# Tuning a minibinder against a Bacteroidota DNA starvation/stationary phase protection protein

Target sequence: MKTTTGIPVHNLENVATLLNVLLADEYVLYTKTKNAHWNVKGSNFYELHIFFKNQYEALDIMVDDIAERIRSIGHFALGSLKNFISVTHMGEENHDFDKSKQIIQTLANDHETIIRIIRNDIIPISEKYKDLGTAGFVNCLLEKHEKMAWMLRAYLS

Starting binder, 64 residues: MTIETEKYRIVGVPMTEDNRPAIVVFIYGKDGYPLSQKLYMAEPEENERVTREQGAELIRRLEQ

The site on this DNA protection protein combines helices and loops. The binder lays its strands across it, with Val13, Met15, Val24 and Phe26 covering a largely hydrophobic patch around target Thr17, Leu18, Val21 and Leu78. Around the patch, binder Arg9 pairs with target Glu13, binder Thr16 hydrogen-bonds to target Asp121, and binder Gln37 to target Asn83 and Ser86.

Every structure and change in binding described here is predicted, not measured. Each trial mutates the best design so far, called the parent, and mutations carry forward only when the variant outscores it.

## The strands and their flanking loops

Trial 1 combines V13A and Y33R, and predicted binding is stronger, making this the parent. Binder Val13 rests on target Asn14, Thr17 and Leu18, whereas alanine only grazes Leu18. Arginine takes over tyrosine's packing on target Phe76, and binder Glu17, Phe26 and Gln37 gain contacts. Neither mutation can be credited alone.

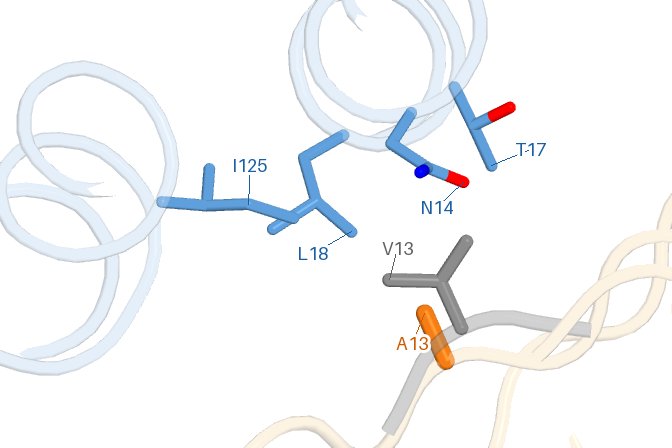
V13A beside target Asn14, Thr17 and Leu18, with the old side chain gray, the new one orange and target residues blue. Throughout, dashed lines are the polar contacts of just the one model drawn; the discussion ignores those that don't recur across predictions.

Trial 2, P34W with K38I, scores far below the parent. The binder's loop proline lies against target Leu78, and its Lys38 brushes target Ser86 and Val87. The variant cannot be placed reliably, so there are no new contacts to interpret.

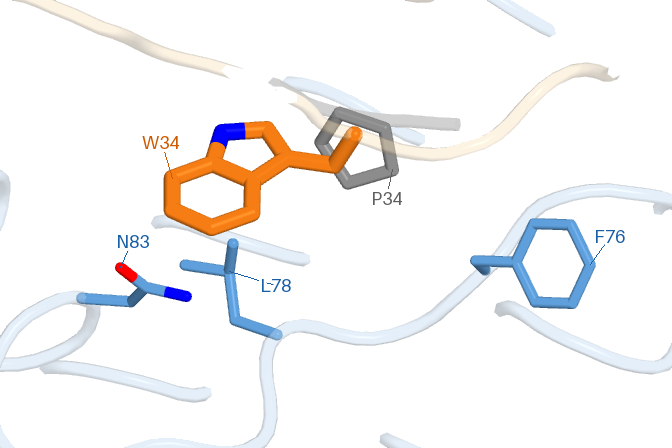
P34W with target Phe76, Leu78 and Asn83.

In trial 3, D18F and Y28F are predicted to impair binding. Binder Phe18 gains packing on target Arg116. Binder Phe28 still meets target Glu13 but lacks the hydroxyl that bonds to target Thr17. That loss may be the cost, though a greasy ring in the loop could also contribute.

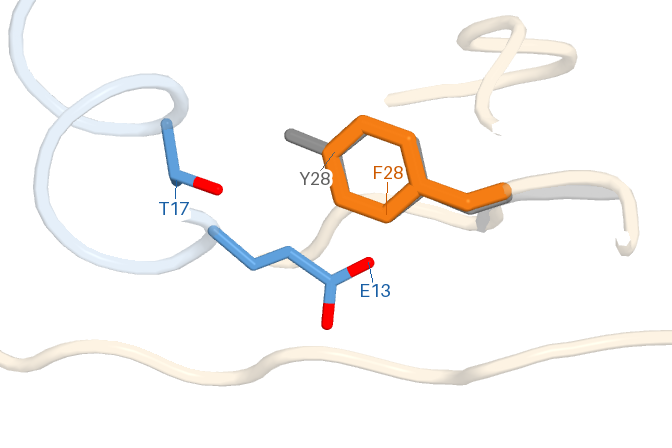
Y28F with target Glu13 and Thr17.

Trial 4 makes M15L and E17F, and predicted binding is weaker. Leucine keeps methionine's contacts with target Leu18 and Asp121 but misses Val21 and His89, suggesting that reach matters. Binder Phe17 turns to target His89, giving up glutamate's salt bridge to target Arg116 and its packing on Thr113 and Ile117.

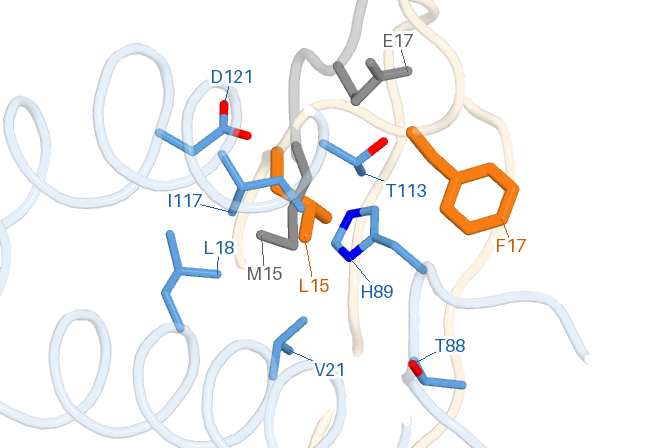
M15L and E17F among target Leu18, Val21, His89, Ile117 and Asp121.

With E4S and T16H, trial 5 is less likely to bind, by the model. Serine loses only a glancing contact with target His10. Histidine keeps threonine's hydrogen bonds to target Asp121 and adds a backbone bond to target His89. However, neighboring binder Glu17 loses its salt bridge, perhaps because the larger ring shifts the strand.

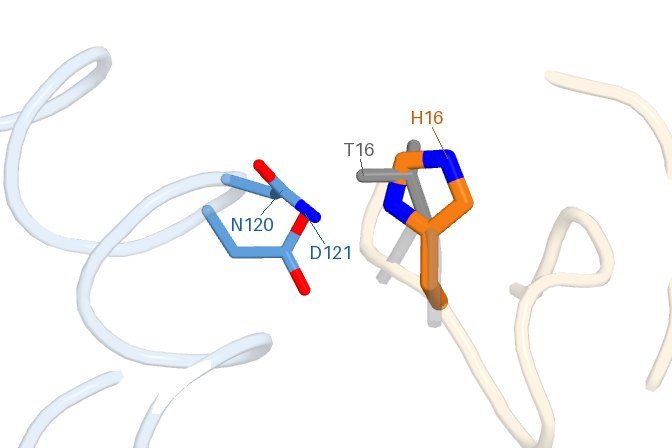
T16H beside target Asn120 and Asp121.

Trial 6 pairs R9D with A13M and is predicted to be very harmful. No dependable binding arrangement emerges. Aspartate would replace the salt bridge to target Glu13 with repulsion, and methionine might crowd target Leu18, but both explanations are inferences.

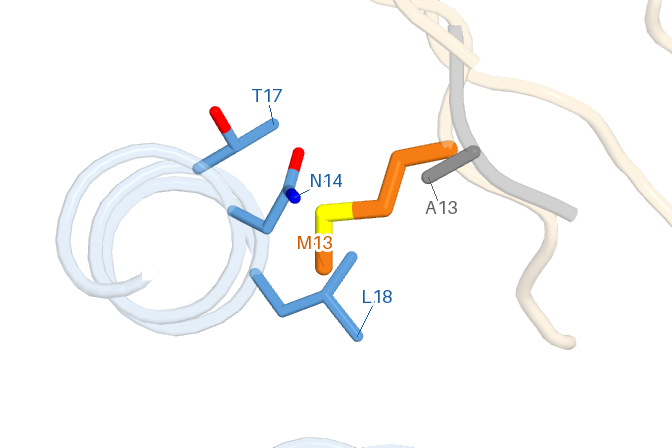
A13M, overlaid on the parent's pose, near target Asn14, Thr17 and Leu18.

## Along the target's Phe76 to His89 stretch

Trial 7, L39R, is predicted to be harmless but no improvement, so the parent stays. Like leucine, arginine packs against target Val87 and His89 and pairs its backbone with that of target Ser86. An extra hydrogen bond to the backbone of target Thr88 brings no evident benefit.

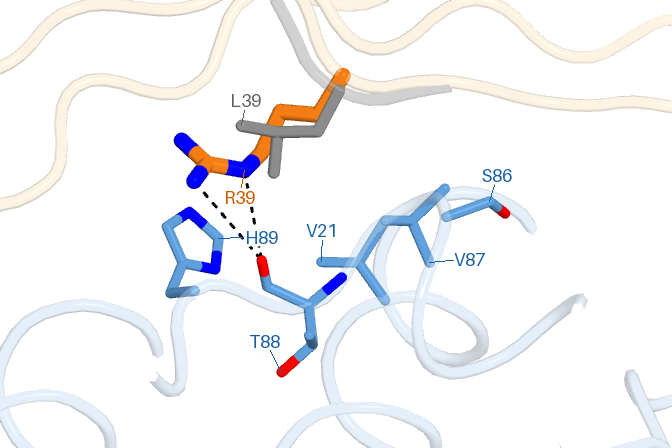
L39R with target Ser86, Val87, Thr88 and His89.

Trial 8 brings R33E and L39V, and predicted binding is much weaker. Glutamate hardly reaches target Phe76, where arginine packs. Valine keeps target Val87 but loses His89 and the backbone pairing with Ser86. Both positions give up contact, so the blame cannot be divided.

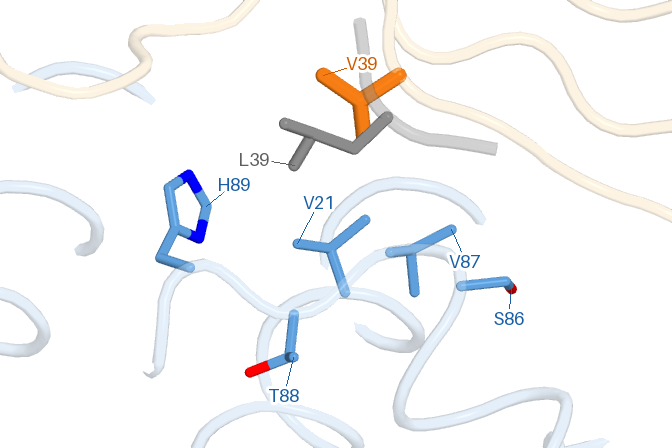
L39V with target Ser86, Val87 and His89.

Q37I, in trial 9, scores far below the parent. Isoleucine preserves the packing on target Leu78, Asn83 and Val87 and the backbone bond to Ser86, but cannot make glutamine's side-chain hydrogen bonds to Asn83 and Ser86. Either the lost bonds or the branched shape could be responsible.

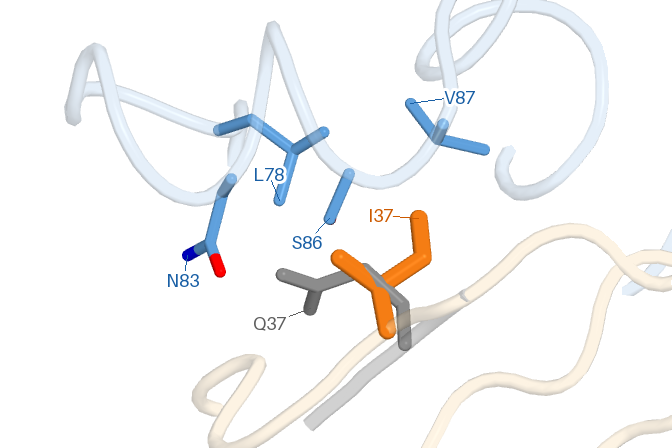
Q37I among target Leu78, Asn83, Ser86 and Val87.

In trial 10, P34I and K38D are predicted to impair binding greatly. Isoleucine meets target Leu78 as proline does, and aspartate, like lysine, only skims target Ser86 and Val87. Binder Gln37 loses its backbone bond to target Ser86, which may signal a local distortion.

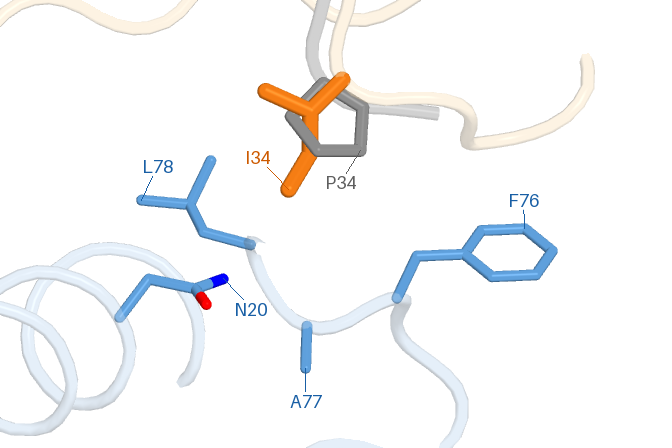
P34I near target Asn20, Phe76 and Leu78.

## The second strand and the rim

Trial 11 makes E17K, which is predicted to improve binding and is carried forward. Lysine leaves glutamate's partners, target Thr113, Arg116 and Ile117, for target His89. Binder Thr16 gains a backbone bond to that histidine and packs against target Asp121. Phenylalanine also reaches the histidine in trial 4, so either charge matters here or M15L masks a benefit there.

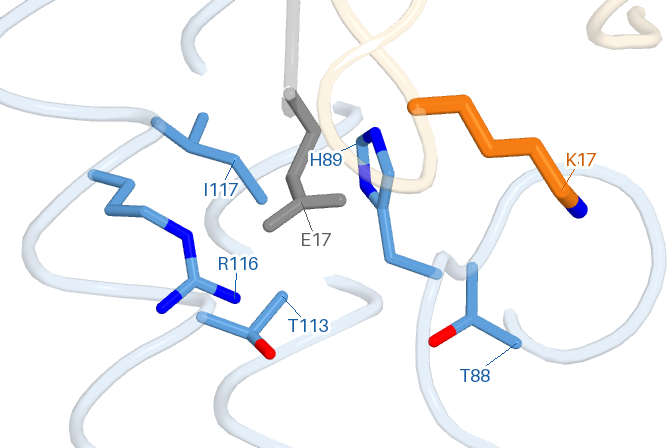
E17K with target His89, Thr113, Arg116 and Ile117.

Trial 12, A13V with N47Q, scores above the parent and replaces it. Restoring valine turns glancing contacts back into packing on target Asn14, Thr17 and Leu18. Position 47, in the binder's helix, has no persistent target contact either way. Valine offers the more visible explanation, but it is not tested alone.

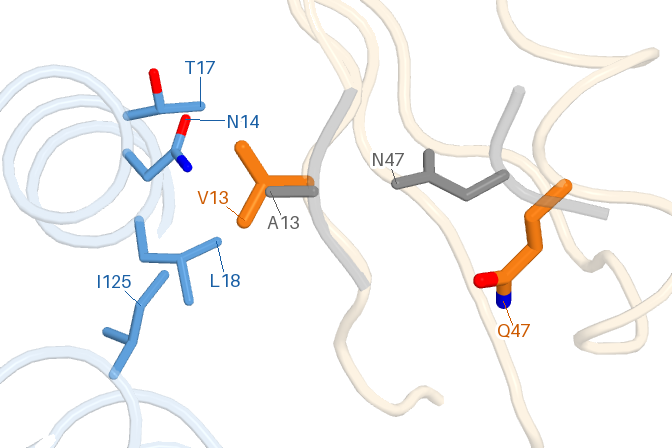
A13V and N47Q, with target Asn14, Thr17, Leu18 and Ile125.

G32N and K38Y, in trial 13, leave predicted binding about the same and are not kept. Asparagine grazes target Glu13 as well as Phe76, and tyrosine settles on target Ser86, which lysine only brushes. These peripheral contacts seem to add little.

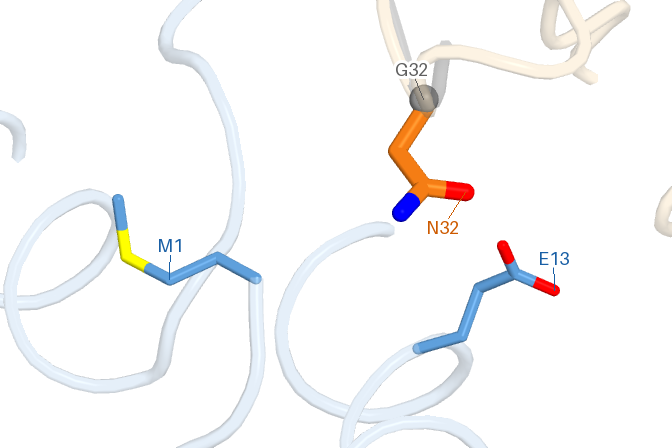
G32N with target Met1 and Glu13.

Trial 14, N19L, scores level with the parent, which stays. Both side chains merely skim target Arg116, so leucine probably has little surface to bury.

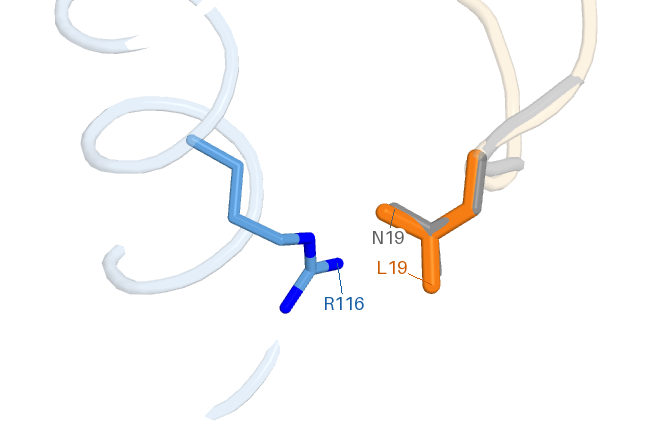
N19L beside target Arg116.

## Across the face of the sheet

Trial 15 combines N19S and Q37M, which are predicted to be neutral and are not adopted. Serine drops the faint contact with target Arg116. Methionine keeps glutamine's packing and its backbone bond to target Ser86, while losing the same side-chain hydrogen bonds as isoleucine. This points toward branching as the trouble in trial 9, although the parent differs and N19S comes along.

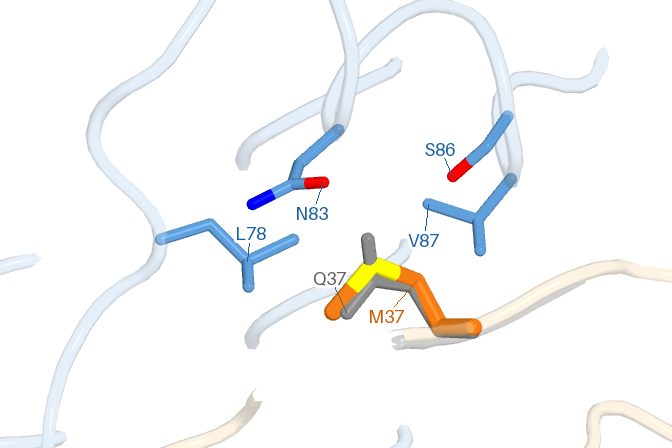
Q37M among target Leu78, Asn83, Ser86 and Val87.

With L39T, in trial 16, predicted binding is weaker. Leucine lies against target Val87 and His89, while threonine only brushes Ser86 and Val87. Taken with the arginine and valine variants, this suggests the side chain must be long enough to reach the histidine.

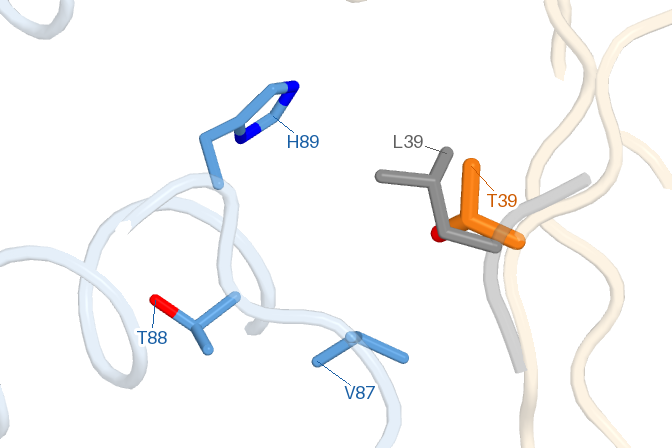
L39T with target Val87, Thr88 and His89.

Trial 17, F26E, is far less likely to bind, by the model. The parent's ring covers target Thr17, Asn20 and Leu78, and the variant finds no convincing placement. Burying a charge where that ring sits is probably costly.

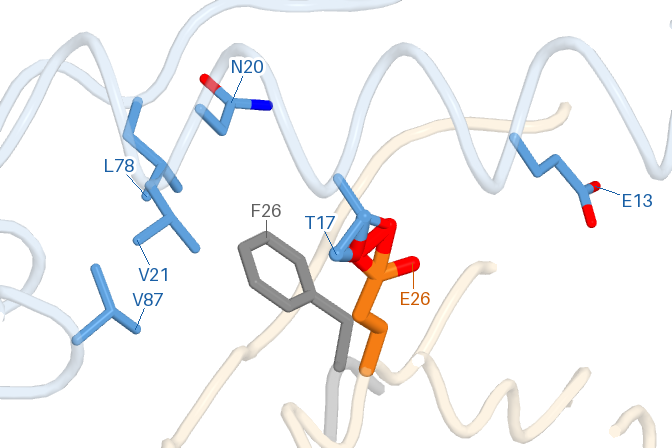
F26E with target Thr17, Asn20, Val21 and Leu78.

In trial 18, R9L and K38R are predicted to be harmful. Leucine forfeits the salt bridge to target Glu13, while binder Arg38 stays as marginal as lysine. The lost charge pair is a plausible cause, though it is not isolated.

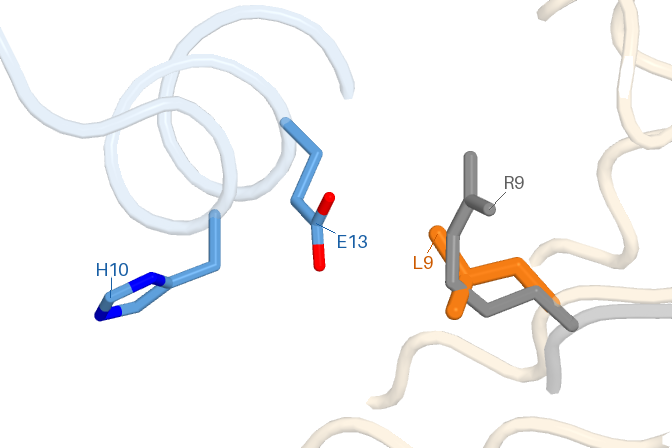
R9L beside target His10 and Glu13.

Trial 19 makes F26Y, and predicted binding is much weaker. Tyrosine touches the same target Thr17, Asn20 and Leu78, while binder Val11 and Val24 lose packing on target Glu13 and Val87, respectively. The contacts hardly explain so large a drop, but the hydroxyl may be buried without a partner.

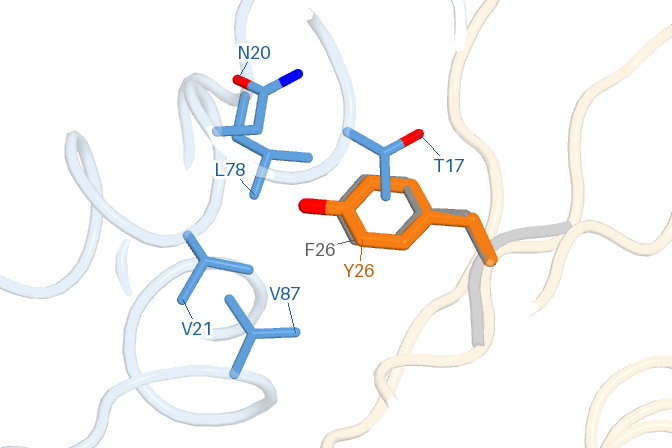
F26Y with target Thr17, Asn20, Leu78 and Val87.

## The whole interface

The best design comes from trial 12. It carries E17K, Y33R and N47Q, with Val13 restored, and its predicted binding is far stronger than that of the start, with a confidently modelled interface.

Final binder: MTIETEKYRIVGVPMTKDNRPAIVVFIYGKDGRPLSQKLYMAEPEEQERVTREQGAELIRRLEQ

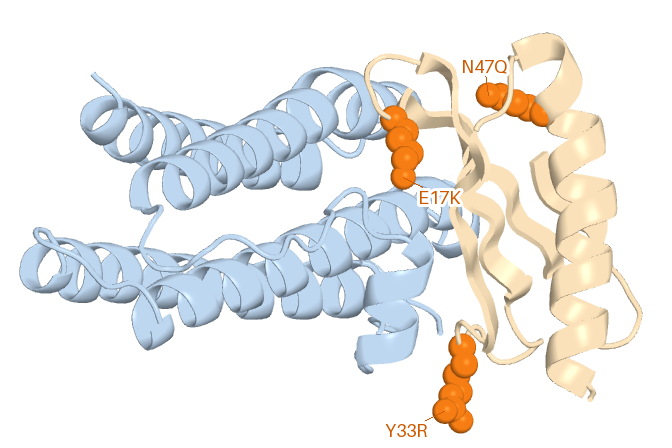
The final complex, with the target pale blue, the binder pale orange and side chains that differ from the start as orange spheres.

The predictions favor a nonpolar center on the binder's sheet. The clearest case is binder Phe26, over target Thr17, Asn20 and Leu78, where both a charge and an added hydroxyl are best avoided. Toward the target's Asn83 to His89 stretch, they favor longer side chains: glutamine or methionine at binder position 37, leucine or arginine at 39, and lysine over glutamate at 17. Beta-branched residues at 37 and 39 fare poorly.

Paired mutations give less certain support for binder Val13 and Met15 against target Leu18, and binder Arg33 and Pro34 against target Phe76 and Leu78. The same caution applies to the polar anchors: binder Arg9 with target Glu13, binder Tyr28 with target Thr17, and binder Thr16 with target Asp121. Overall, the predictions favor preserving this close fit and its polar partners over adding bulk at the rim.